Engineer: The target is a Lactobacillales protein listed as "transcriptional regulator, MarR family, cinnamoyl ester hydrolase", possibly one domain of it: MDQECGVSKVMDIFGGKWKLKILWIICNHEGIRFNQLRREVNGITNVMLTRSLELLMEHNLVIRKDFQTIPPHVEYYLTKKGEDLVPFMQQLDLWGRENL

The starting antibody Fv, numbered sequentially along each chain, is: VH: DVQLQESGPSLVKPSQTLSLTCSVTGDVKRIYRLSWIRKFPGNRLEYMGFVDYDGFTFYNPSLKSRISITRDTSKNQYYLDLNSVTTEDTATYYCANLKKDYWGQGTLVTVSA VL: DIVLTQSPATLSVTPGNSVSLSCRASQSVSSNLHWYQQKSHESPRLLIKYASTLESGIPSRFSGSGSGTDFTLSINSVETEDFGMYFCQQSSGGSRTFGGGTKLEIK

Folding the sequences together gives this model.
């Protein structure tokens, strides 16, 4: 198995149920608050969403933006690196709807 | 595709409330955030604020005491109210979804006696 | 508040020549800087997102560079349809501001 394979590198990050779904939901919003993201990623728990967001931020795919308001207002966005994935996720969504 | 269109009065007197409507047609399911932006006569743009799909709002601090942005999901309409206007509020007003780069055509509102 | 300062305010150019427009932020916005074009009697249009990513459908003669506080929009071989206003816009944190704009006009 080619360890330099790009698909393998992608699976090292996105292996699991939630991270690609989270990216897909975030990419369809212009910023999203944690509780709304949890509602839209159906079935995810607070713990799993927190862990998933931490990993996506560690890989520089998602950024947490603080509006610095009272009461606190925080949103999650794709980074530039995360936005580069949008065309591929769009093609995957189209293929999935047509073939599965 | 989505189409946005601003509507409302083109002339408002000082101290009154400027009220505008943004009507959304087409694939309206993809509009999660609606923003208002205005362009002053000197070509300066100002981000005014937004309202989200769930009614949550954010307002530019410079306008916070005067601005209200709301929505009616049943009509696919979004509203801007700006209280206590002065001649300095004369501008072209746009509604937009910045994520998808959808903009209305803009509506010029003049504030004068 | 993050202030975006664009220069020059007006730039006159003969079609076919290349130009660069500057946007300077009062504090770092990382790569959260976007470029818009607005032609007369039209709504703004996104050209470049995240400092250097060309928006779909925008001609390749447009490019962007920079990070932090200093950003540049470049137009290679300006065409007649390119004349108009150019604005930078930052989305660092949750707040948004626009620069004062650069008017690109025919020489």
């Amino acid at each position: 198995m080619d360890q330099e394979c790009g698909v393998s590198k992608v699976m090292d990050i996105f292996g699991g149920k939630w991270k690609l779904k989270i990216l897909w939901i975030i990419c369809n919003h212009e910023g999203i608050r944690f509780n709304q993201l949890r509602r839209e990623v159906n079935g995810i728990t607070n713990v799993m969403l927190t862990r998933s967001l931490e990993l996506l931020m560690e890989h520089n795919l998602v950024i947490r933006k603080d509006f610095q308001t009272i009461p606190p207002h925080v949103e999650y966005y794709l980074t530039k690196k995360g936005e580069d994935l949008v065309p591929f996720m769009q093609q995957l969504d189209l293929w999935g709807r047509e073939n599965l | 595709d989505v189409q946005l269109q601003e509507s409302g009065p083109s002339l408002v007197k000082p101290s009154q409330t400027l009220s505008l409507t943004c009507s959304v047609t087409g694939d309206v399911k993809r509009i999660y955030r609606l923003s208002w932006i205005r362009k002053f006569p000197g070509n300066r743009l100002e981000y005014m604020g937004f309202v989200d799909y769930d009614g949550f709002t954010f307002y530019n601090p410079s306008l916070k005491s005067r601005i209200s942005i709301t929505r009616d999901t049943s009509k696919n309409q979004y509203y801007l109210d700006l209280n206590s206007v002065t001649t300095e509020d004369t501008a072209t007003y746009y509604c937009a979804n910045l994520k998808k780069d959808y903009w209305g055509q803009g509506t010029l509102v003049t504030v004068s006696a | 508040d993050i202030v975006l300062t664009q220069s020059p305010a007006t730039l006159s150019v003969t079609p076919g020549n290349s130009v660069s427009l500057s946007c300077r932020a009062s504090q770092s916005v990382s790569s959260n800087l976007h470029w818009y074009q607005q032609k007369s009697h039209e709504s703004p249009r996104l050209l470049i997102k995240y400092a250097s990513t060309l928006e779909s459908g925008i001609p390749s003669r447009f490019s962007g560079s920079g990070s932090g506080t200093d950003f540049t929009l470049s137009i290679n071989s300006v065409e007649t349809e390119d004349f108009g206003m150019y604005f930078c816009q930052q989305s660092s944190g949750g707040s948004r501001t626009f620069g004062g704009g650069t008017k690109l006009e025919i020489k």

Analyst: All structures and binding changes here are computed predictions, not measurements.

Engineer: We are deciding which designs to keep, so should the VH Leu98→Arg variant bind better or worse than the starting design?

Analyst: Far worse, by prediction. Leu98, in CDR-H3, only grazes target Glu30, and with arginine the complex has no reliable pose. A nearby acid might seem to invite a positive charge, but this position may not accommodate one. The start remains the incumbent.

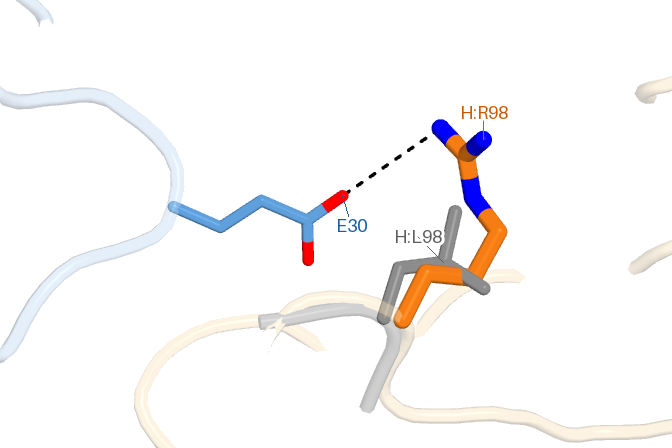
VH Leu98→Arg near target Glu30, with the old side chain gray, the new one orange and target residues blue. Only one of the repeated predictions is pictured each time, with dashes for its possible hydrogen bonds; the text counts only contacts that most of the models share.

Engineer: Determine whether binding rises after VL Ser91→Trp.

Analyst: No, predicted binding stays about flat. In CDR-L3, Ser91 hydrogen-bonds through its backbone to target Lys65. Tryptophan instead rests against target Glu30 and Tyr77, while the VL Gly94 backbone gains a bond to Tyr77. The gains and loss may cancel, and serine stays.

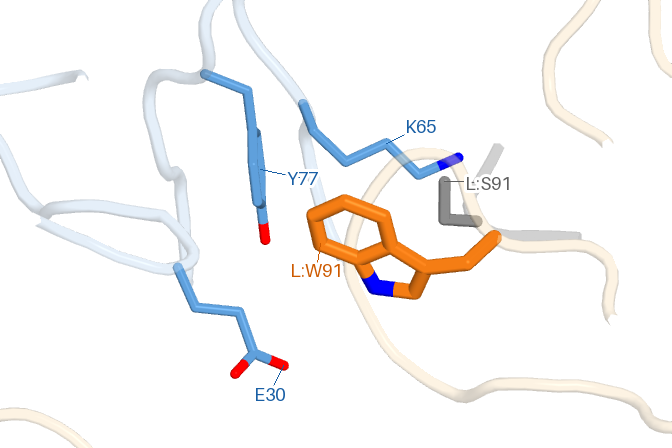
VL Ser91→Trp with target Glu30, Lys65 and Tyr77.

Engineer: How would binding shift if the binder took on VL Asn32→Glu?

Analyst: It is predicted to strengthen. This CDR-L1 residue faces Lys65 on a target strand, and its hydrogen bond becomes a salt bridge. Pairing opposite charges probably explains the gain, although VL Tyr50 also picks up a backbone hydrogen bond to target Lys80. This variant becomes the incumbent.

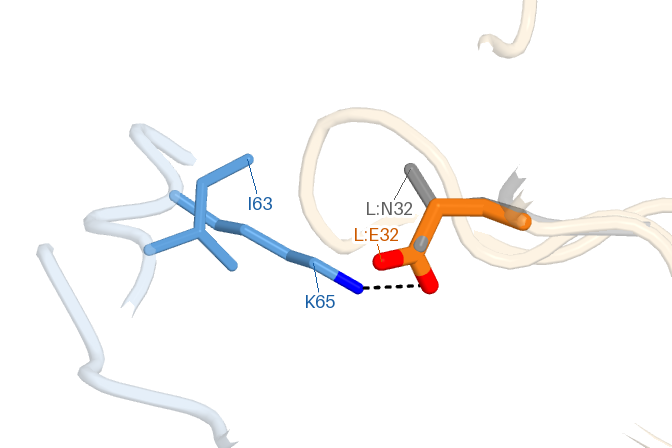
VL Asn32→Glu with target Ile63 and Lys65.

Engineer: Tell me whether VL Ser52→Asn affects binding.

Analyst: It doesn't appear to in the predictions. Both residues hydrogen-bond from CDR-L2 to Lys80 on a target helix, so either small polar side chain seems to serve. The incumbent is unchanged.

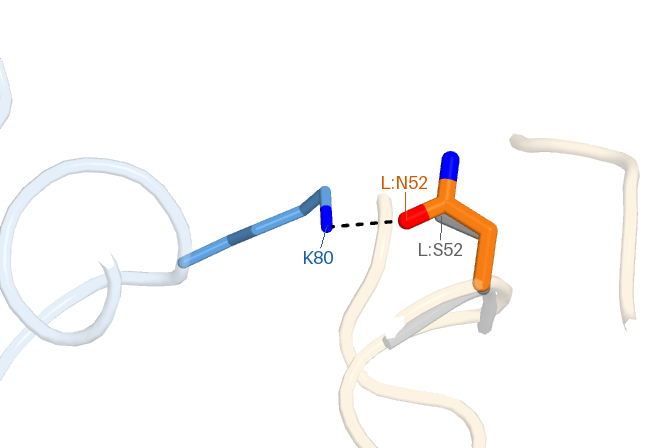
VL Ser52→Asn with target Lys80.

Engineer: If VL Val29→Ile were made, would you call the result a stronger or weaker binder?

Analyst: Neither; predicted binding is comparable. This CDR-L1 position makes no lasting contact with the target in either form, so the extra carbon has little to act on. Valine stays.

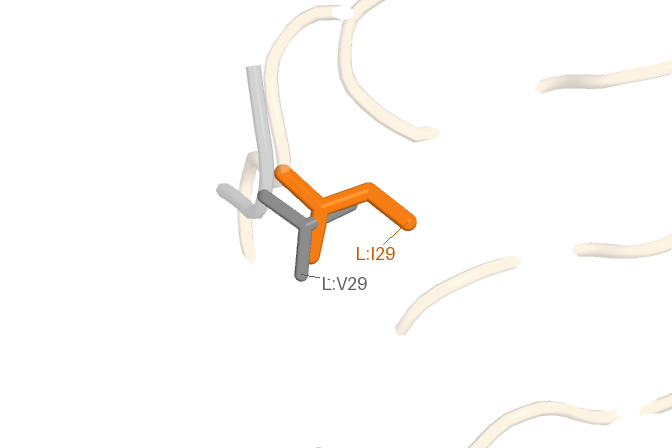
Close-up of VL Val29→Ile, with no target residue near enough to draw.

Engineer: Should a variant combining VH Arg33→Tyr, VH Leu98→Phe and VL Gly94→Lys bind better or worse than the incumbent?

Analyst: It is predicted to bind far worse. VH Arg33, in CDR-H1, lies against target Glu30, hydrogen-bonds to its backbone and forms a salt bridge with target Glu75. VH Leu98 and VL Gly94 only brush target Glu30 and Phe67, respectively. The variant has no dependable pose and is dropped. Losing the arginine is a plausible cause, but this trial cannot separate the changes.

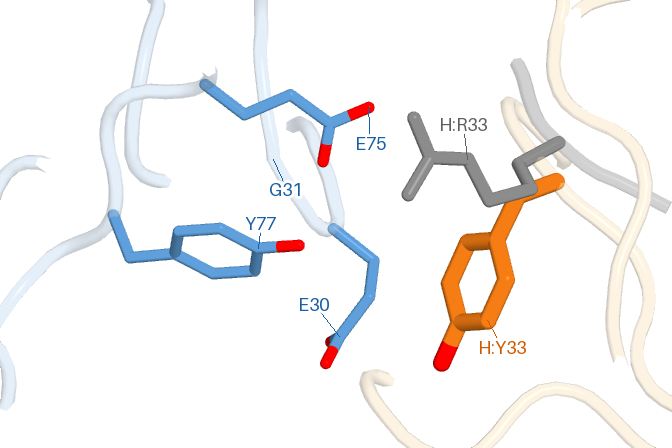
VH Arg33→Tyr with target Glu30, Glu75 and Tyr77.

Engineer: Determine whether binding rises after VH Asp54→Phe.

Analyst: No, predicted binding falls steeply. Asp54, in CDR-H2, forms salt bridges with target Arg33 and Arg39. Phenylalanine puts a bulky, uncharged ring in its place, and no trustworthy pose emerges. This basic patch seems to need an acid, so aspartate stays.

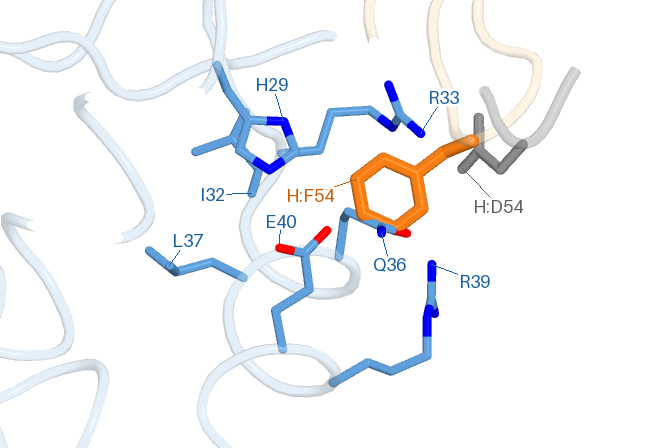
VH Asp54→Phe, laid onto the earlier design's pose, with target Arg33, Gln36 and Arg39.

Engineer: How would binding shift with VH Phe58→Glu?

Analyst: It is expected to weaken. The CDR-H2 phenylalanine sits against Phe67 in a target loop, whereas glutamate only skims target Phe67, Thr69 and His73. A flexible acid is probably a poor substitute for ring-to-ring packing. The incumbent holds.

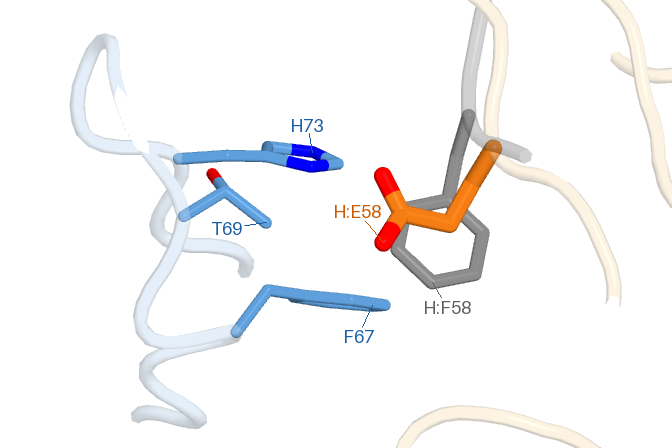
VH Phe58→Glu with target Phe67, Thr69 and His73.

Engineer: Tell me whether VH Phe50→Val, VL Tyr50→Trp and VL Ser52→Ala together affect binding.

Analyst: They seem to: predicted binding weakens. VH Val50 loses the phenylalanine's light contact with target Phe67, His73 and Glu75. VL Trp50 still lies against target Lys80 and Glu83 and adds Thr79, but the backbone bond to Lys80 goes, as does the bond from VL position 52. VH Lys99 also loses its hydrogen bond to the target Cys27 backbone. No single change can be blamed, and none is kept.

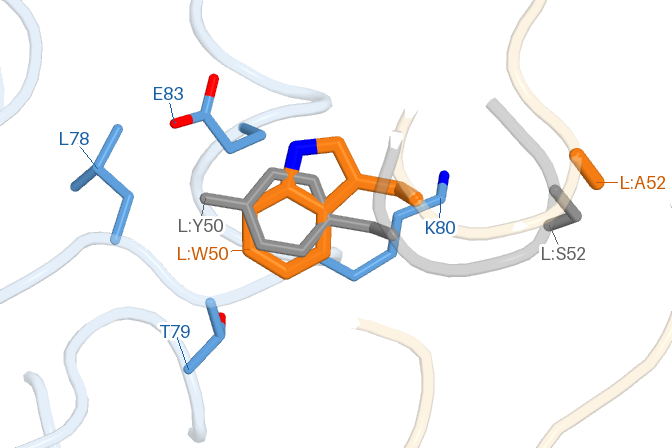
VL Tyr50→Trp and VL Ser52→Ala with target Thr79, Lys80 and Glu83.

Engineer: With VH Arg30→Leu, VH Phe58→Tyr and VL Tyr50→Asp, would you call the result stronger or weaker?

Analyst: Weaker, by prediction. VH position 30 has no persistent target contact either way, and VH Tyr58 still meets target Phe67. The clearest loss is at VL position 50, where aspartate hardly reaches target Lys80 and Glu83 and the backbone bond disappears. That suggests the ring matters, though the change is not isolated. The incumbent stays.

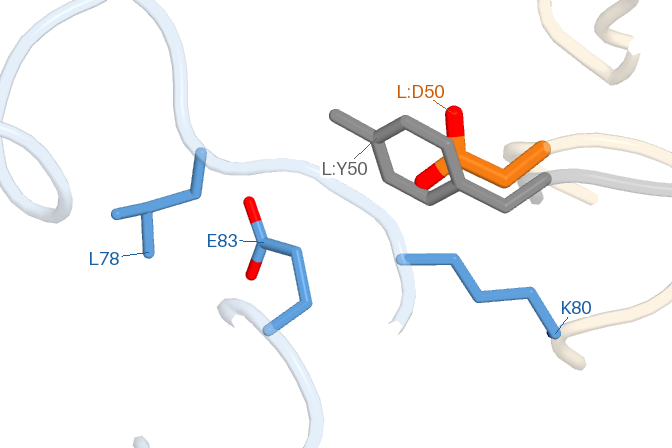
VL Tyr50→Asp with target Leu78, Lys80 and Glu83.

Engineer: Should VH Arg33→Tyr on its own bind better or worse than the incumbent?

Analyst: Far worse, the predictions say. Tyrosine keeps contact with target Glu30 and hydrogen-bonds to target Tyr77, but gives up the Glu75 salt bridge and the bond to the Glu30 backbone. Backbone bonds from VH Lys99 to target Glu30 and from VL Tyr50 to target Lys80 go too. Arginine, which stays, appears to anchor a wider network, and replacing it could alone account for the earlier combined loss.

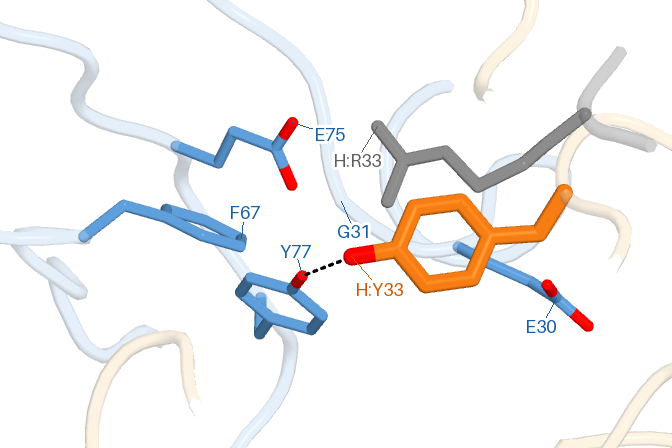
VH Arg33→Tyr with target Glu30, Phe67, Glu75 and Tyr77.

Engineer: Determine whether binding rises after VL Arg96→Tyr.

Analyst: No, it is predicted to fall. Arg96, in CDR-L3, presses against target Glu30 and forms a salt bridge with it, while tyrosine offers only a hydrogen bond. That acid seems to prefer a charged partner, so arginine is retained.

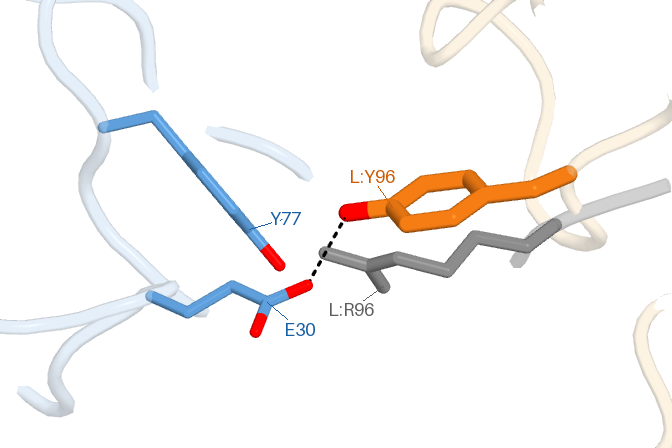
VL Arg96→Tyr with target Glu30 and Tyr77.

Engineer: How would binding shift with VH Leu98→Asp?

Analyst: It is predicted to weaken greatly. Aspartate grazes target Glu30 just as leucine does, but the surroundings rearrange. VH Arg33 leaves Glu30 and bonds to target Tyr77, while VH Tyr53 replaces VH Phe56 against target Arg33. Since both charges fare badly at position 98, I infer that the nonpolar leucine helps support the binding loops. It stays.

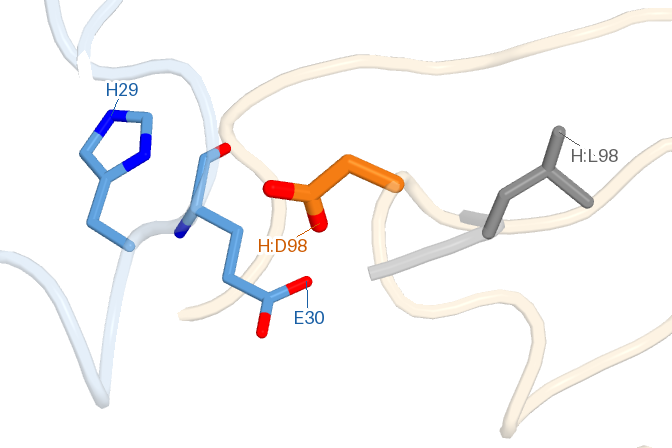
VH Leu98→Asp, with the old binder laid onto the new pose, near target His29 and Glu30.

Engineer: Tell me whether VL Glu32→Trp affects binding.

Analyst: It seems to: modelled binding weakens. Tryptophan spreads over target Ile63, Lys65, Tyr77 and Thr79, but the Lys65 salt bridge is lost. VL Tyr50 also trades its backbone bond to target Lys80 for a hydrogen bond to Glu83. Charge pairing appears to be worth more here than broad coverage, and glutamate stays.

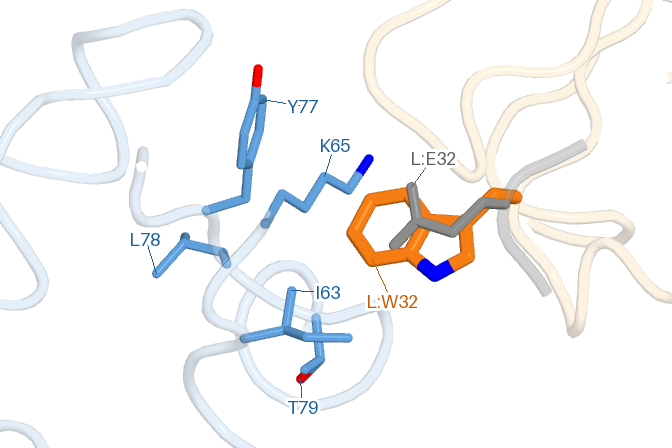
VL Glu32→Trp with target Ile63, Lys65, Tyr77 and Thr79.

Engineer: If VL Gly94→Val were made, would you call the result stronger or weaker?

Analyst: Stronger, by prediction. Glycine scarcely reaches target Phe67, while valine gives CDR-L3 a nonpolar side chain to set against that ring. VH Phe56 also shifts from target Arg33 to Phe67, the VL Gly93 backbone bonds to target Lys65, and VH Arg33 bonds to target Tyr77. Better packing around Phe67 plausibly outweighs a lost salt bridge between VH Asp52 and target Arg33. This becomes the incumbent.

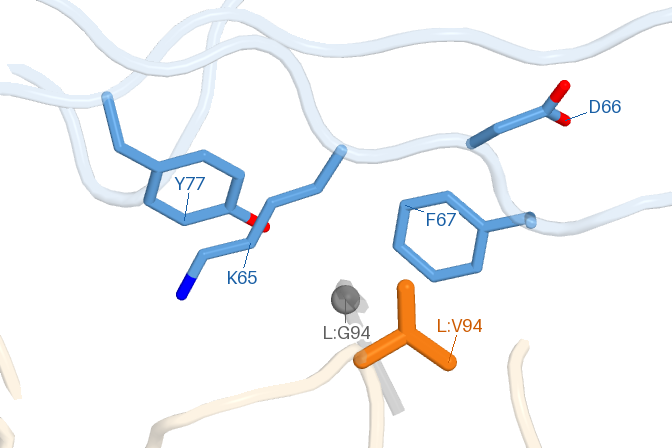
VL Gly94→Val with target Lys65, Phe67 and Tyr77.

Engineer: Should VH Arg33→Ser, VH Leu98→Val and VL Tyr50→Phe together bind better or worse than the incumbent?

Analyst: The prediction is far worse. VH Ser33 hydrogen-bonds to target Glu30 but loses Glu75 and Tyr77, and VH Val98 has no sustained target contact. The salt bridge from VL Arg96 to Glu30 also disappears. VL Phe50 preserves the tyrosine's contacts with target Lys80 and Glu83, so suspicion falls on the VH changes, without isolating either. All are discarded.

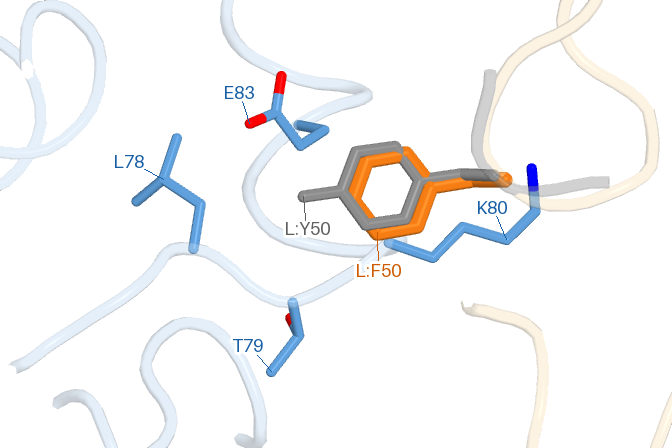
VL Tyr50→Phe with target Lys80 and Glu83.

Engineer: Determine whether binding rises after VH Tyr32→Glu, VH Phe58→His and VL Ser52→Asn.

Analyst: Yes, predicted binding rises. In CDR-H1, VH Glu32 exchanges packing against target Asn28 and His29 for a hydrogen bond to His29. VH His58 keeps a ring against target Phe67, and VL Asn52 keeps the bond to target Lys80. VH Tyr53 gains a hydrogen bond to target Gln36 and VL Val94 reaches target Lys65, though VH Lys99 loses its salt bridge with target Glu83. VL Ser52→Asn was neutral in an earlier design, which points toward the VH changes, but neither is tested alone. All three enter the incumbent.

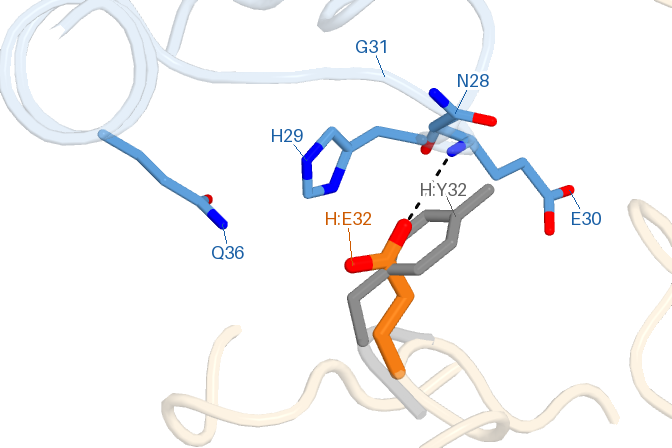
VH Tyr32→Glu with target Asn28, His29 and Glu30.

Engineer: How would binding shift with VH Lys99→Asn?

Analyst: It is expected to weaken. From CDR-H3, lysine lies along target His29 and Glu30, bonds to the Cys27 backbone, and uses its own backbone to bond to Glu30. Asparagine keeps only the packing against Glu30, and VL Gly93 and Val94 lose touch with target Lys65. The lysine's reach and charged tip probably both help, so it stays.

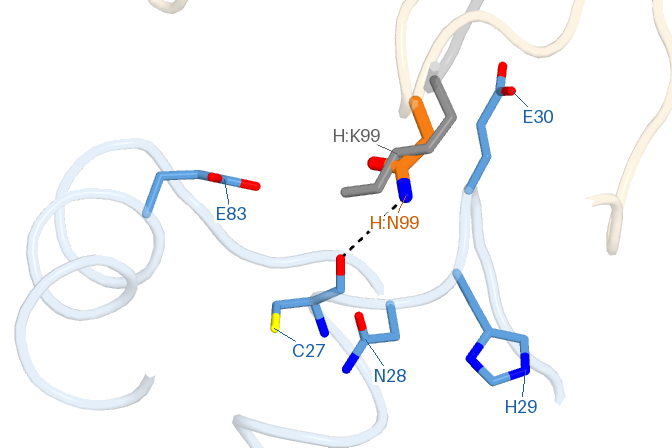
VH Lys99→Asn with target Cys27, His29 and Glu30.

Engineer: Which design is best overall?

Analyst: The one carrying VH Tyr32→Glu, VH Phe58→His, VL Asn32→Glu, VL Ser52→Asn and VL Gly94→Val. It is predicted to bind far better than the start, with a confidently modelled interface: VH: DVQLQESGPSLVKPSQTLSLTCSVTGDVKRIERLSWIRKFPGNRLEYMGFVDYDGFTHYNPSLKSRISITRDTSKNQYYLDLNSVTTEDTATYYCANLKKDYWGQGTLVTVSA VL: DIVLTQSPATLSVTPGNSVSLSCRASQSVSSELHWYQQKSHESPRLLIKYANTLESGIPSRFSGSGSGTDFTLSINSVETEDFGMYFCQQSSGVSRTFGGGTKLEIK

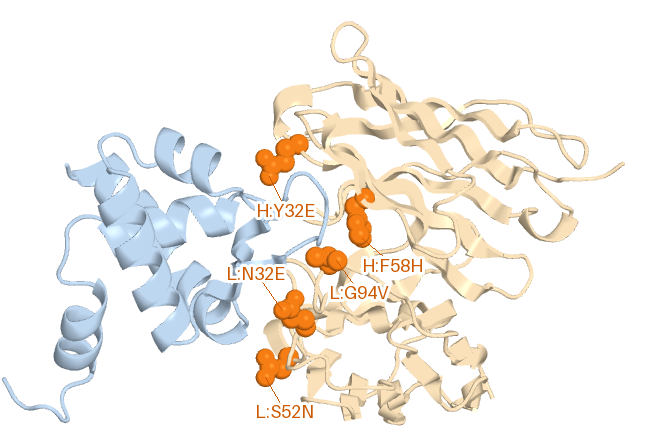
The final complex, with the target pale blue, the binder pale orange and side chains that differ from the start as orange spheres.

Engineer: What does this target want from a binder?

Analyst: The predictions favor well-placed charges. Long basic side chains at VH Arg33, VH Lys99 and VL Arg96 surround target Glu30, with VH Arg33 also reaching Glu75. Acids suit the target's basic sites: VH Asp54 at Arg33, and VL Glu32 at Lys65.

Around target Phe67, they favor a small nonpolar residue, VL Val94, alongside rings at VH positions 50, 56 and 58. Target Lys80 appears to suit an aromatic at VL position 50 and serine or asparagine at VL position 52. VH Glu32 bonding to target His29 fits too, though its separate value is unknown.

They disfavor replacing the salt-bridging residues with aromatics, shortening VH Lys99, putting an acid at VH position 58, and placing either charge at VH Leu98, which seems to matter despite hardly meeting the target.